# Mutating a nanobody against an actinomycete chitinase

A methionine sits on a surface loop of this chitinase from Actinomycetes, offering its flexible, greasy side chain among neighbours rich in proline, glycine and tyrosine. That patch is our binding site, and our binder is a 112-residue nanobody. Every structure here is computed, and every effect on binding comes from a calculation rather than an experiment.

The target: ADALAAAYGKVVDAYRLTKVDFDVEGGALPNTAANTRRAQAIAKLQRQHPGLDVSFTLPVMPEGLTQDGVTLLSDAKANGVKVDTVNVMAMDYGPAYSGDMGTCAEQAATATQAQVKSVFGLSDSAAWKAVAVTPVIGVNDVATEVFKVEDATRLVAFAKSKGLAWLSMWSAARDRQCPGGAKGSADATCSSIVQGDAAFSKAFDTLE

The starting nanobody: EVQLVESGGGLVQAGGSLRLSCVASGITVSTSYLAWYRQPPGNERDWVATIGLTVAKYADSVKGRFTVSRDNAKNTLYLQMNSLEPEDTATYYCWDKFRKIWGQGTLVTVSS

Computed backbone of the complex, before any changes:
Amino acid sequence: ADALAAAYGKVVDAYRLTKVDFDVEGGALPNTAANTRRAQAIAKLQRQHPGLDVSFTLPVMPEGLTQDGVTLLSDAKANGVKVDTVNVMAMDYGPAYSGDMGTCAEQAATATQAQVKSVFGLSDSAAWKAVAVTPVIGVNDVATEVFKVEDATRLVAFAKSKGLAWLSMWSAARDRQCPGGAKGSADATCSSIVQGDAAFSKAFDTLE
Amino acid sequence: EVQLVESGGGLVQAGGSLRLSCVASGITVSTSYLAWYRQPPGNERDWVATIGLTVAKYADSVKGRFTVSRDNAKNTLYLQMNSLEPEDTATYYCWDKFRKIWGQGTLVTVSS
């Protein structure tokens, strides 16, 4: 834990960070020993850097965080981490979840808020302020999952209404139409849907 | 350690039924996102059914014929397959979505 805290501190100091995010997914998520070691290091880091905001980016379904995700957050709390934000990857749910990605994102945020409220003992309002959402814009890795510009507009309205911590997107580099127009598969450099340049960024910028 | 072990495959005539089992260890089936996939000979794995926390969902090709369920006491996921067709011939796999773990598979052959 001490070596890990020192490594985190070097990055925080070198870049003068006021916020750090820990993205835990896939096979890393259920690794309880590693998760506890990370939590201990983060707690030490926060003691050394008062006021440092800590967030976790975690996988989510429309029904909320997985049990592994909830366990990770409970363990972080038990180890003295002040968790400022839980950012959910509202994306790639799989073939069982088709249709409206905007609705799925709202459902995921709502379910996560209840879980965060319970884990950290927060009020409804405080729990909303601890939730952030990150969709994959356009065609997701699951080709039937398409996050449209109107979904972004709806998500922004939802975020304003609930007081979410923030919104982000994966990714700004994809926030444009592909050469040749729409296509049925994800692309690292475009959204694979018909859209104007930076349409998602323009929509998300209205959240202020 | 997480393991998923499928069983119950075999040879069955068209129109018949078969129940597949996926016994889990190292996870709790009742709180996991589990799915059935199948791989027909010479083809990609296709999604068959998913059981989330509250609702089961099915591929269009199997709706009304297949049912996914859990037995929490046995920590087991089931796939009940009715009205089997030759096109259902495949190796069937149990999948844990978030841990990205596959079982070893169980072969189902539907003869005409």

Numbering runs sequentially along each chain, with no antibody scheme applied. In the starting model, the nanobody's Y33, K97 and F98 gather around that methionine, the target's M61. Its W47, T50 and K57 meet the target loop holding P95 and A96, while its T31 rests against the target's Q67. Each round mutates the running best, which at first is this design.

## Round 1: K97N

It seems from the model that K97N, in CDR3, binds less strongly than the running best. The lysine lies along the target's M61 and Y93 and hydrogen-bonds to the backbone of D92 and Y93. With asparagine, no reliable pose emerges. The shorter side chain may give up contact that this design depends on, and K97 stays.

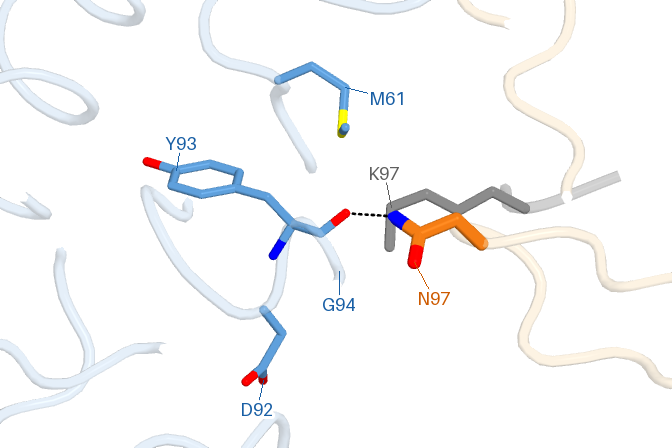
K97N, with the old side chain in gray, the new one in orange and the target's M61, D92, Y93 and G94 in blue. Here and below, any dashes link polar atoms that lie close in one sampled model; only those that persist from model to model count as bonds in the text.

## Round 2: F98R

F98R, next door in CDR3, is predicted to be a weaker binder. Phenylalanine nestles against the target's P59, M61 and T66, and the arginine variant cannot be placed with confidence. A charge is probably a poor match for this largely nonpolar spot, so F98 is kept.

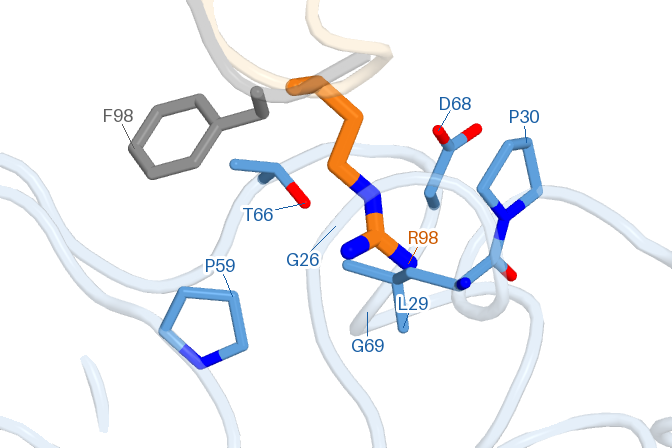
F98R laid onto the earlier design's pose, with target residues including P59, T66 and D68.

## Round 3: R99I

The R99I variant engages the target about as strongly as the running best in the model. This CDR3 arginine forms a salt bridge with the target's D68, whereas isoleucine leans on the target's P30. The nonpolar contact may offset the lost charge pair. With no clear gain, R99 remains.

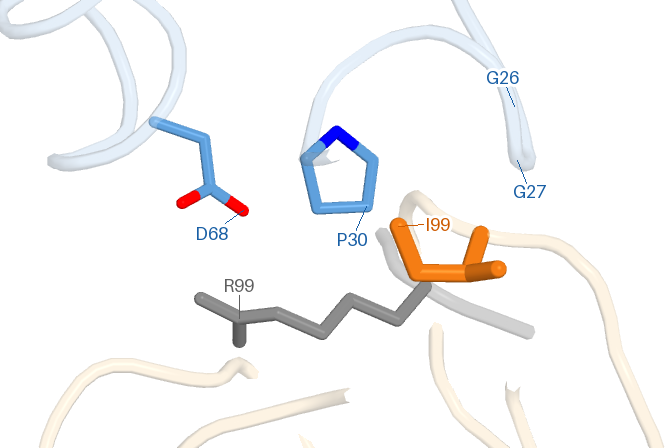
R99I beside the target's G26, G27, P30 and D68.

## Round 4: R99D

Computed scoring places R99D below the running best. The arginine that pairs with the target's D68 becomes an acid, and the pose turns uncertain. Since isoleucine is tolerated, the missing salt bridge is unlikely to be the whole cause, and repulsion from D68 is a plausible addition. The mutation is dropped.

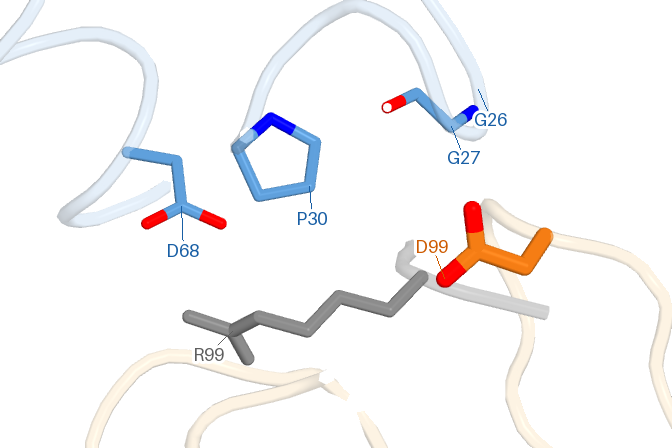
R99D with the target's D68, P30, G26 and G27.

## Round 5: T50L and K97N

Per the model, binding moves upward when T50L in CDR2 and K97N in CDR3 are made together. Threonine touches the target's A96, and the larger leucine reaches the target's Y97 as well. N97 only grazes the target's M61 and Y93, without the lysine's backbone hydrogen bonds. Elsewhere, the nanobody's Y37, V55 and R99 pick up the target's P95, E63 and P30, respectively.

K97N alone loses in round 1, so leucine makes the difference between those two variants, although we have not seen it act without asparagine. Both mutations enter the running best.

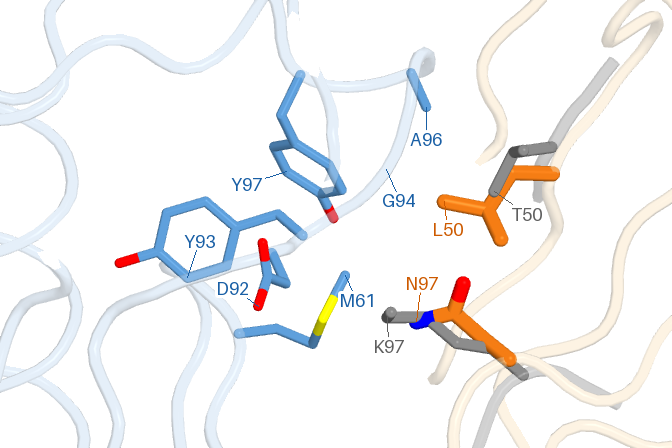
T50L and K97N with the target's M61, D92, Y93, G94, A96 and Y97.

## Round 6: Y33G

Relative to the running best, Y33G in CDR1 greatly weakens the predicted association. Tyrosine covers the target's M61 and hydrogen-bonds to E63. Glycine has no side chain for either job, and the model finds no convincing pose, presumably because a central support is gone. Y33 stays.

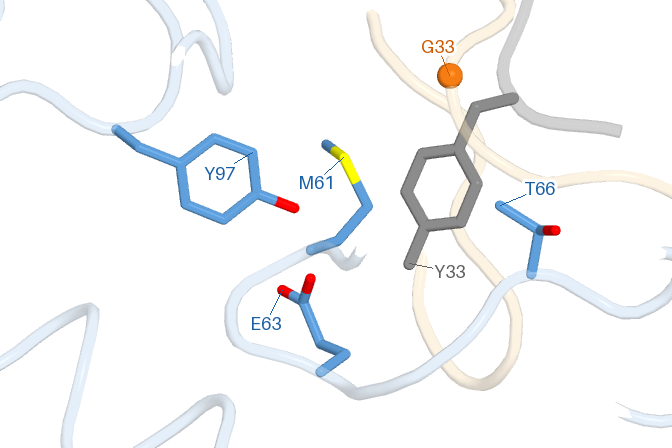
Y33G facing the target's M61, E63, T66 and Y97.

## Round 7: R99I

On the updated background, R99I again seems to bind about as strongly as the running best in the model. Arginine now touches the target's P30 besides pairing with D68, while isoleucine settles against G26 and G27. The trade looks even, and R99 is retained.

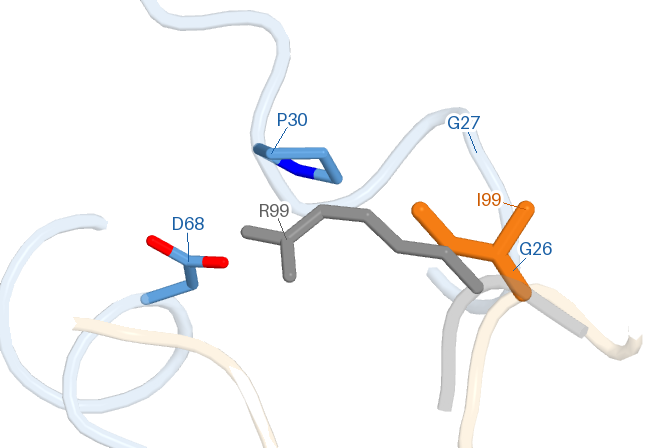
R99I near the target's G26, G27, P30 and D68.

## Round 8: Y33W

As a variant of the running best, Y33W is a stronger predicted binder. Tryptophan keeps the contact with the target's M61 and lies against E63, where tyrosine makes a hydrogen bond. That bond appears dispensable, and the broader ring probably covers this loop better. W33 is carried forward.

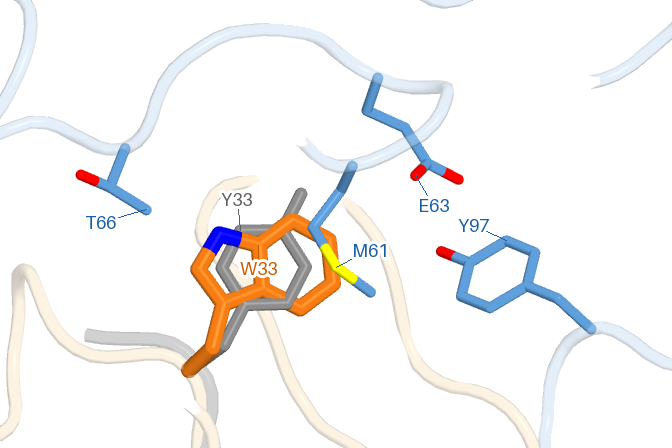
Y33W alongside the target's M61, E63, T66 and Y97.

## Round 9: F98Y

The F98Y variant is predicted to engage the target far less strongly than the running best. Adding just a hydroxyl to the ring that meets the target's P59, M61 and T66 leaves no dependable pose. As with arginine, the likely trouble is a longer, more polar side chain in a snug nonpolar space. The mutation is discarded.

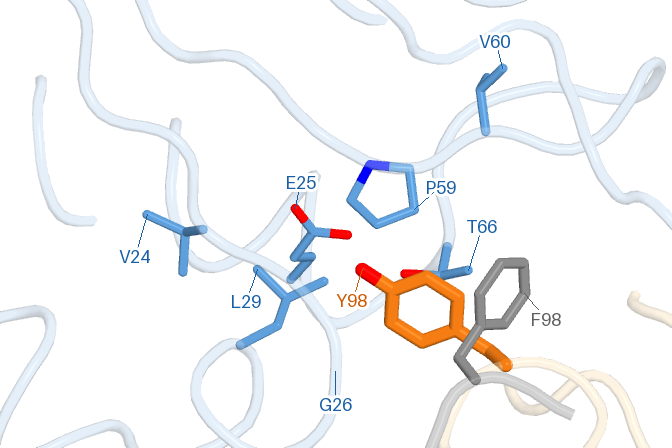
F98Y among target residues including G26, L29, P59, V60 and T66.

## Round 10: L50T

Computed scoring puts L50T, a return to the starting residue, far below the running best. Leucine spans the target's A96 and Y97, and with threonine the model no longer settles on a pose. This single change isolates leucine's value, at least alongside the nanobody's N97, and suggests that its nonpolar reach matters. L50 stays.

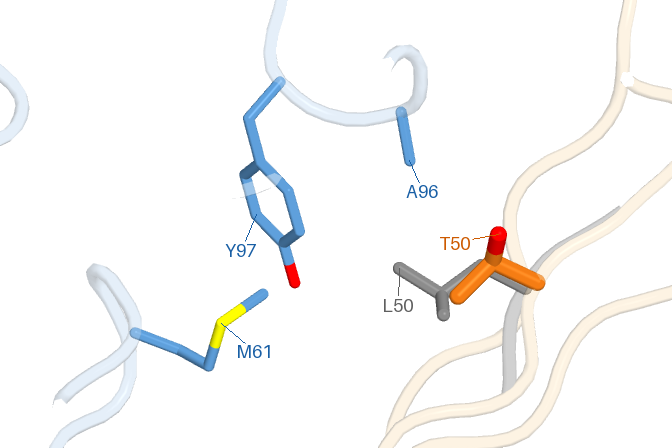
L50T next to the target's M61, A96 and Y97.

## Round 11: F98V

Per the model, F98V moves binding upward. Valine meets the same target residues as phenylalanine: P59, M61 and T66. The differences lie around it. The nanobody's W33 gains contact with the target's T66 and a hydrogen bond to its Y97, and the nanobody's N97 bonds to the backbone of the target's Y93. Meanwhile, the nanobody's K57 leaves the target's Y97.

A smaller side chain that is still nonpolar may let its neighbours seat more closely. V98 joins the running best.

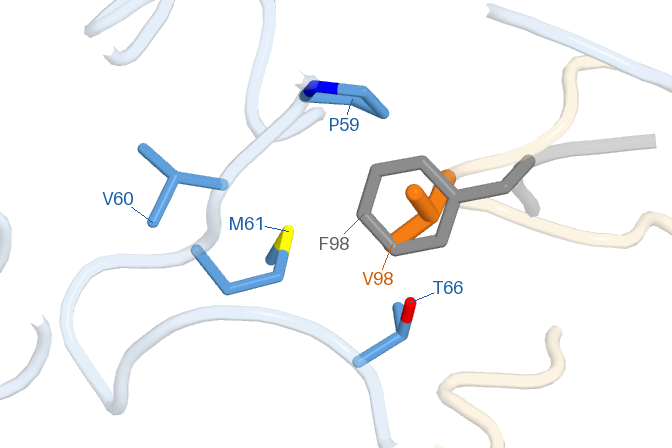
F98V with the target's P59, V60, M61 and T66.

## Round 12: N97I

N97I sharply weakens the predicted association. Isoleucine touches the target's M61 but cannot reproduce asparagine's side-chain hydrogen bonding, and the link to the Y93 backbone disappears. The nanobody's K100 also loses its bond to the target's D92 backbone, and R99 leaves the target's G26.

New contacts appear, including hydrogen bonds from W33 to the target's E63 and between the backbones of R99 and the target's G27, but they evidently do not compensate. Position 97 seems to need a polar group, so N97 is kept.

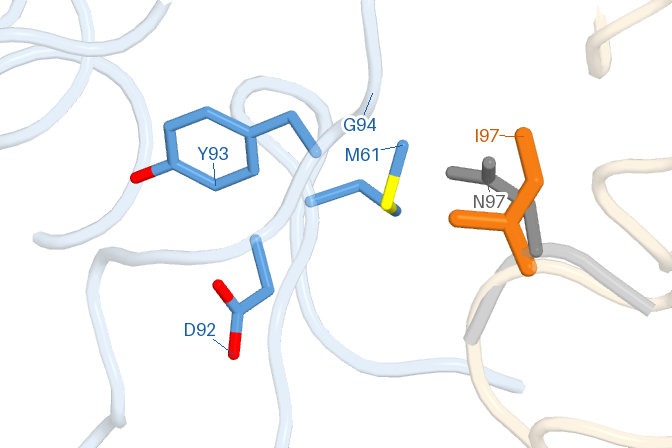
N97I beside the target's M61, D92, Y93 and G94.

## Round 13: N97K

It seems from the model that restoring the original lysine with N97K makes binding weaker. Lysine lies along the target's M61 and Y93 and bonds to the D92 backbone instead of Y93's. The nanobody's K57 regains the target's Y97, but W33 loses its hydrogen bond to that tyrosine, and V98 comes away from the target's P59 and M61.

The long side chain preferred in round 1 may now hold its neighbours off the surface. N97 remains.

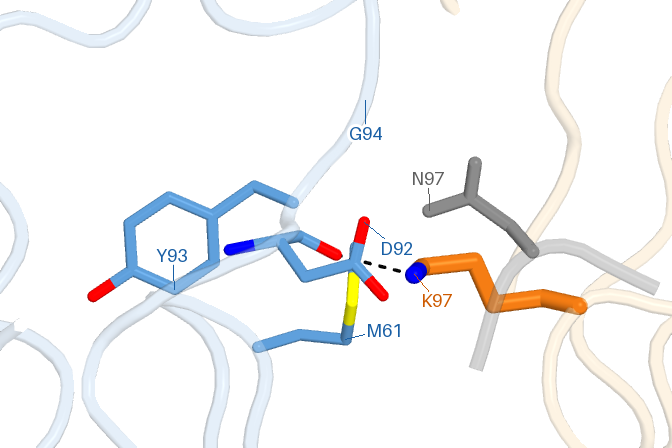
N97K with the target's M61, D92, Y93 and G94.

## Round 14: W33V

W33V is a weaker binder by prediction. Tryptophan stretches across the target's M61, E63 and T66 and hydrogen-bonds to its Y97, while valine retains only M61. Together with the glycine result, this suggests that position 33 needs a large ring. W33 stays.

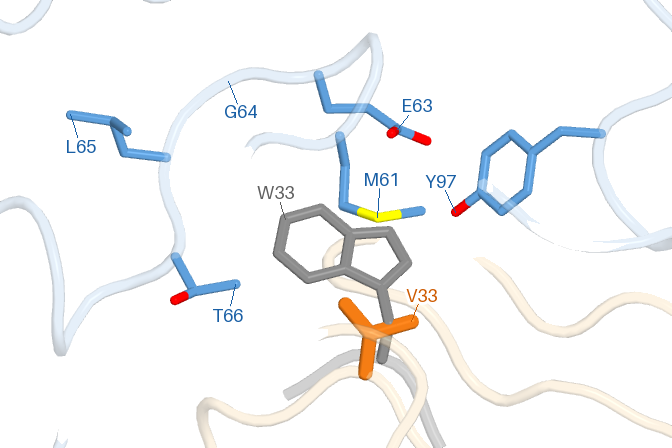
W33V facing the target's M61, E63, G64, L65, T66 and Y97.

## Round 15: I27P

In the model, the CDR1 variant I27P engages the target far less strongly than the running best. Isoleucine only brushes the target's P30 and proline makes no lasting contact, so the local loss explains little.

The pose shifts, though. The nanobody's T31, V55 and K57 find new contacts, but W33 and N97 lose their hydrogen bonds and V98 slips off the target's P59. Proline's constrained backbone may reshape CDR1, and the mutation is set aside.

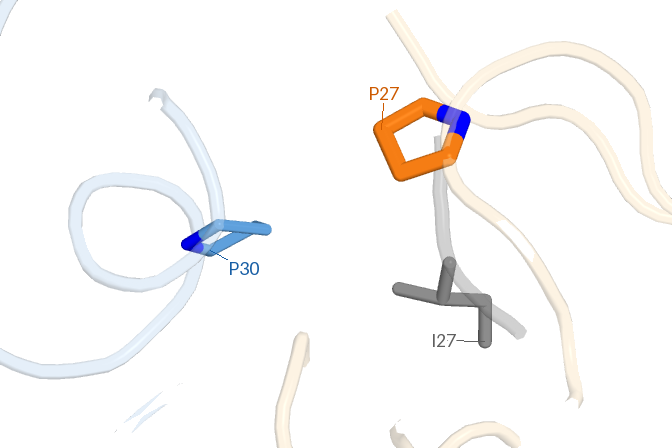
I27P and the target's P30.

## Round 16: R99I

With W33 and V98 now in place, computed scoring ranks R99I above the running best. Arginine touches the target's G26 and P30 and pairs with D68. Isoleucine gives up the salt bridge, keeps G26 and P30, and adds the target's L29.

Reaching this leucine, which it misses in rounds 3 and 7, may be what turns an even trade into a gain. I99 is carried forward.

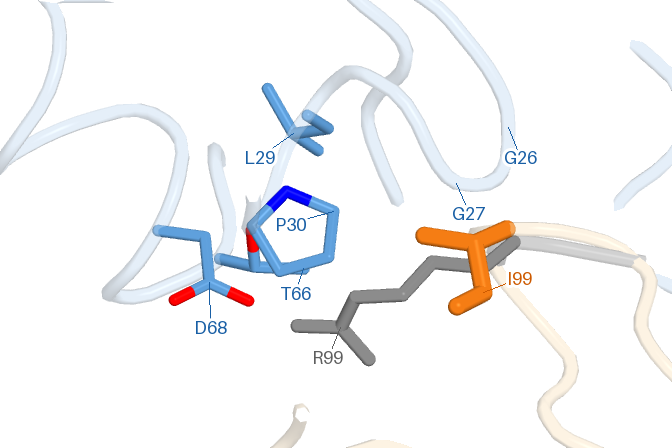
R99I among the target's G26, G27, L29, P30, T66 and D68.

## Round 17: N97K

Per the model, N97K on this background moves binding steeply downward. Lysine again rests on the target's M61 and Y93 and trades the Y93 backbone bond for one to D92, while K57 returns to the target's Y97. The nanobody loses W33's hydrogen bond, V98's contact with M61 and Y37's contact with P95.

Lysine's own contacts apparently come at the expense of the wider fit, so N97 is kept.

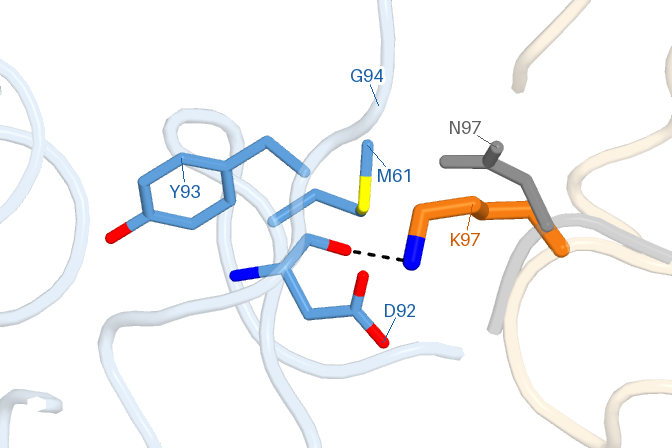
N97K near the target's M61, D92, Y93 and G94.

## Round 18: V55L

V55L, in CDR2, leaves the predicted association essentially unchanged. Neither valine nor leucine holds a consistent contact with the target here, so the extra carbon probably has nothing to act on. V55 stays.

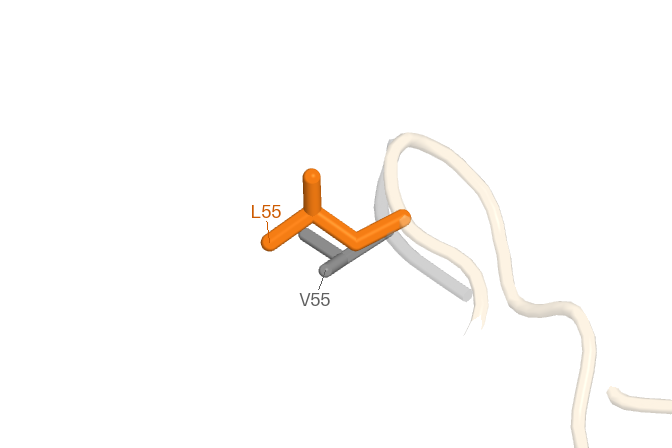
V55L, with no target residue close enough to be drawn.

## The best design

The overall best comes from round 16 and carries Y33W, T50L, K97N, F98V and R99I. It is predicted to bind far more strongly than the starting nanobody, with a confidently modelled interface.

Its sequence: EVQLVESGGGLVQAGGSLRLSCVASGITVSTSWLAWYRQPPGNERDWVALIGLTVAKYADSVKGRFTVSRDNAKNTLYLQMNSLEPEDTATYYCWDNVIKIWGQGTLVTVSS

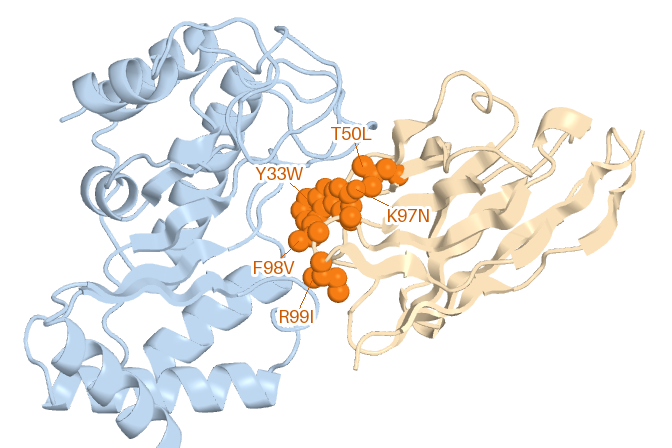
The whole final complex, with the target in pale blue, the nanobody in pale orange and the side chains that differ from the start as orange spheres.

## What this target wants

The predictions favor nonpolar side chains fitted to the target's loops, with a few well-placed hydrogen bonds. Binder position 33 does best with a broad aromatic, tryptophan, over the target's M61, E63 and T66. Position 50 favors leucine against the target's A96 and Y97, with framework residues Y37 and W47 supporting it at the target's P95.

In CDR3, position 98 favors compact valine against the target's P59, M61 and T66. Once the surrounding mutations are present, position 97 prefers short, polar asparagine, which bonds to the target's Y93 backbone, and position 99 prefers isoleucine against the target's G26, L29 and P30. The nanobody's K100 adds a hydrogen bond to the target's D92 backbone.

The predictions argue against small residues at 33, threonine at 50 alongside N97, arginine or tyrosine at 98, aspartate at 99 and proline at 27. In the refitted interface, they also disfavor isoleucine or lysine at 97. The preferences at 97 and 99 change with the rest of the binder, so both positions are worth retesting whenever their surroundings change.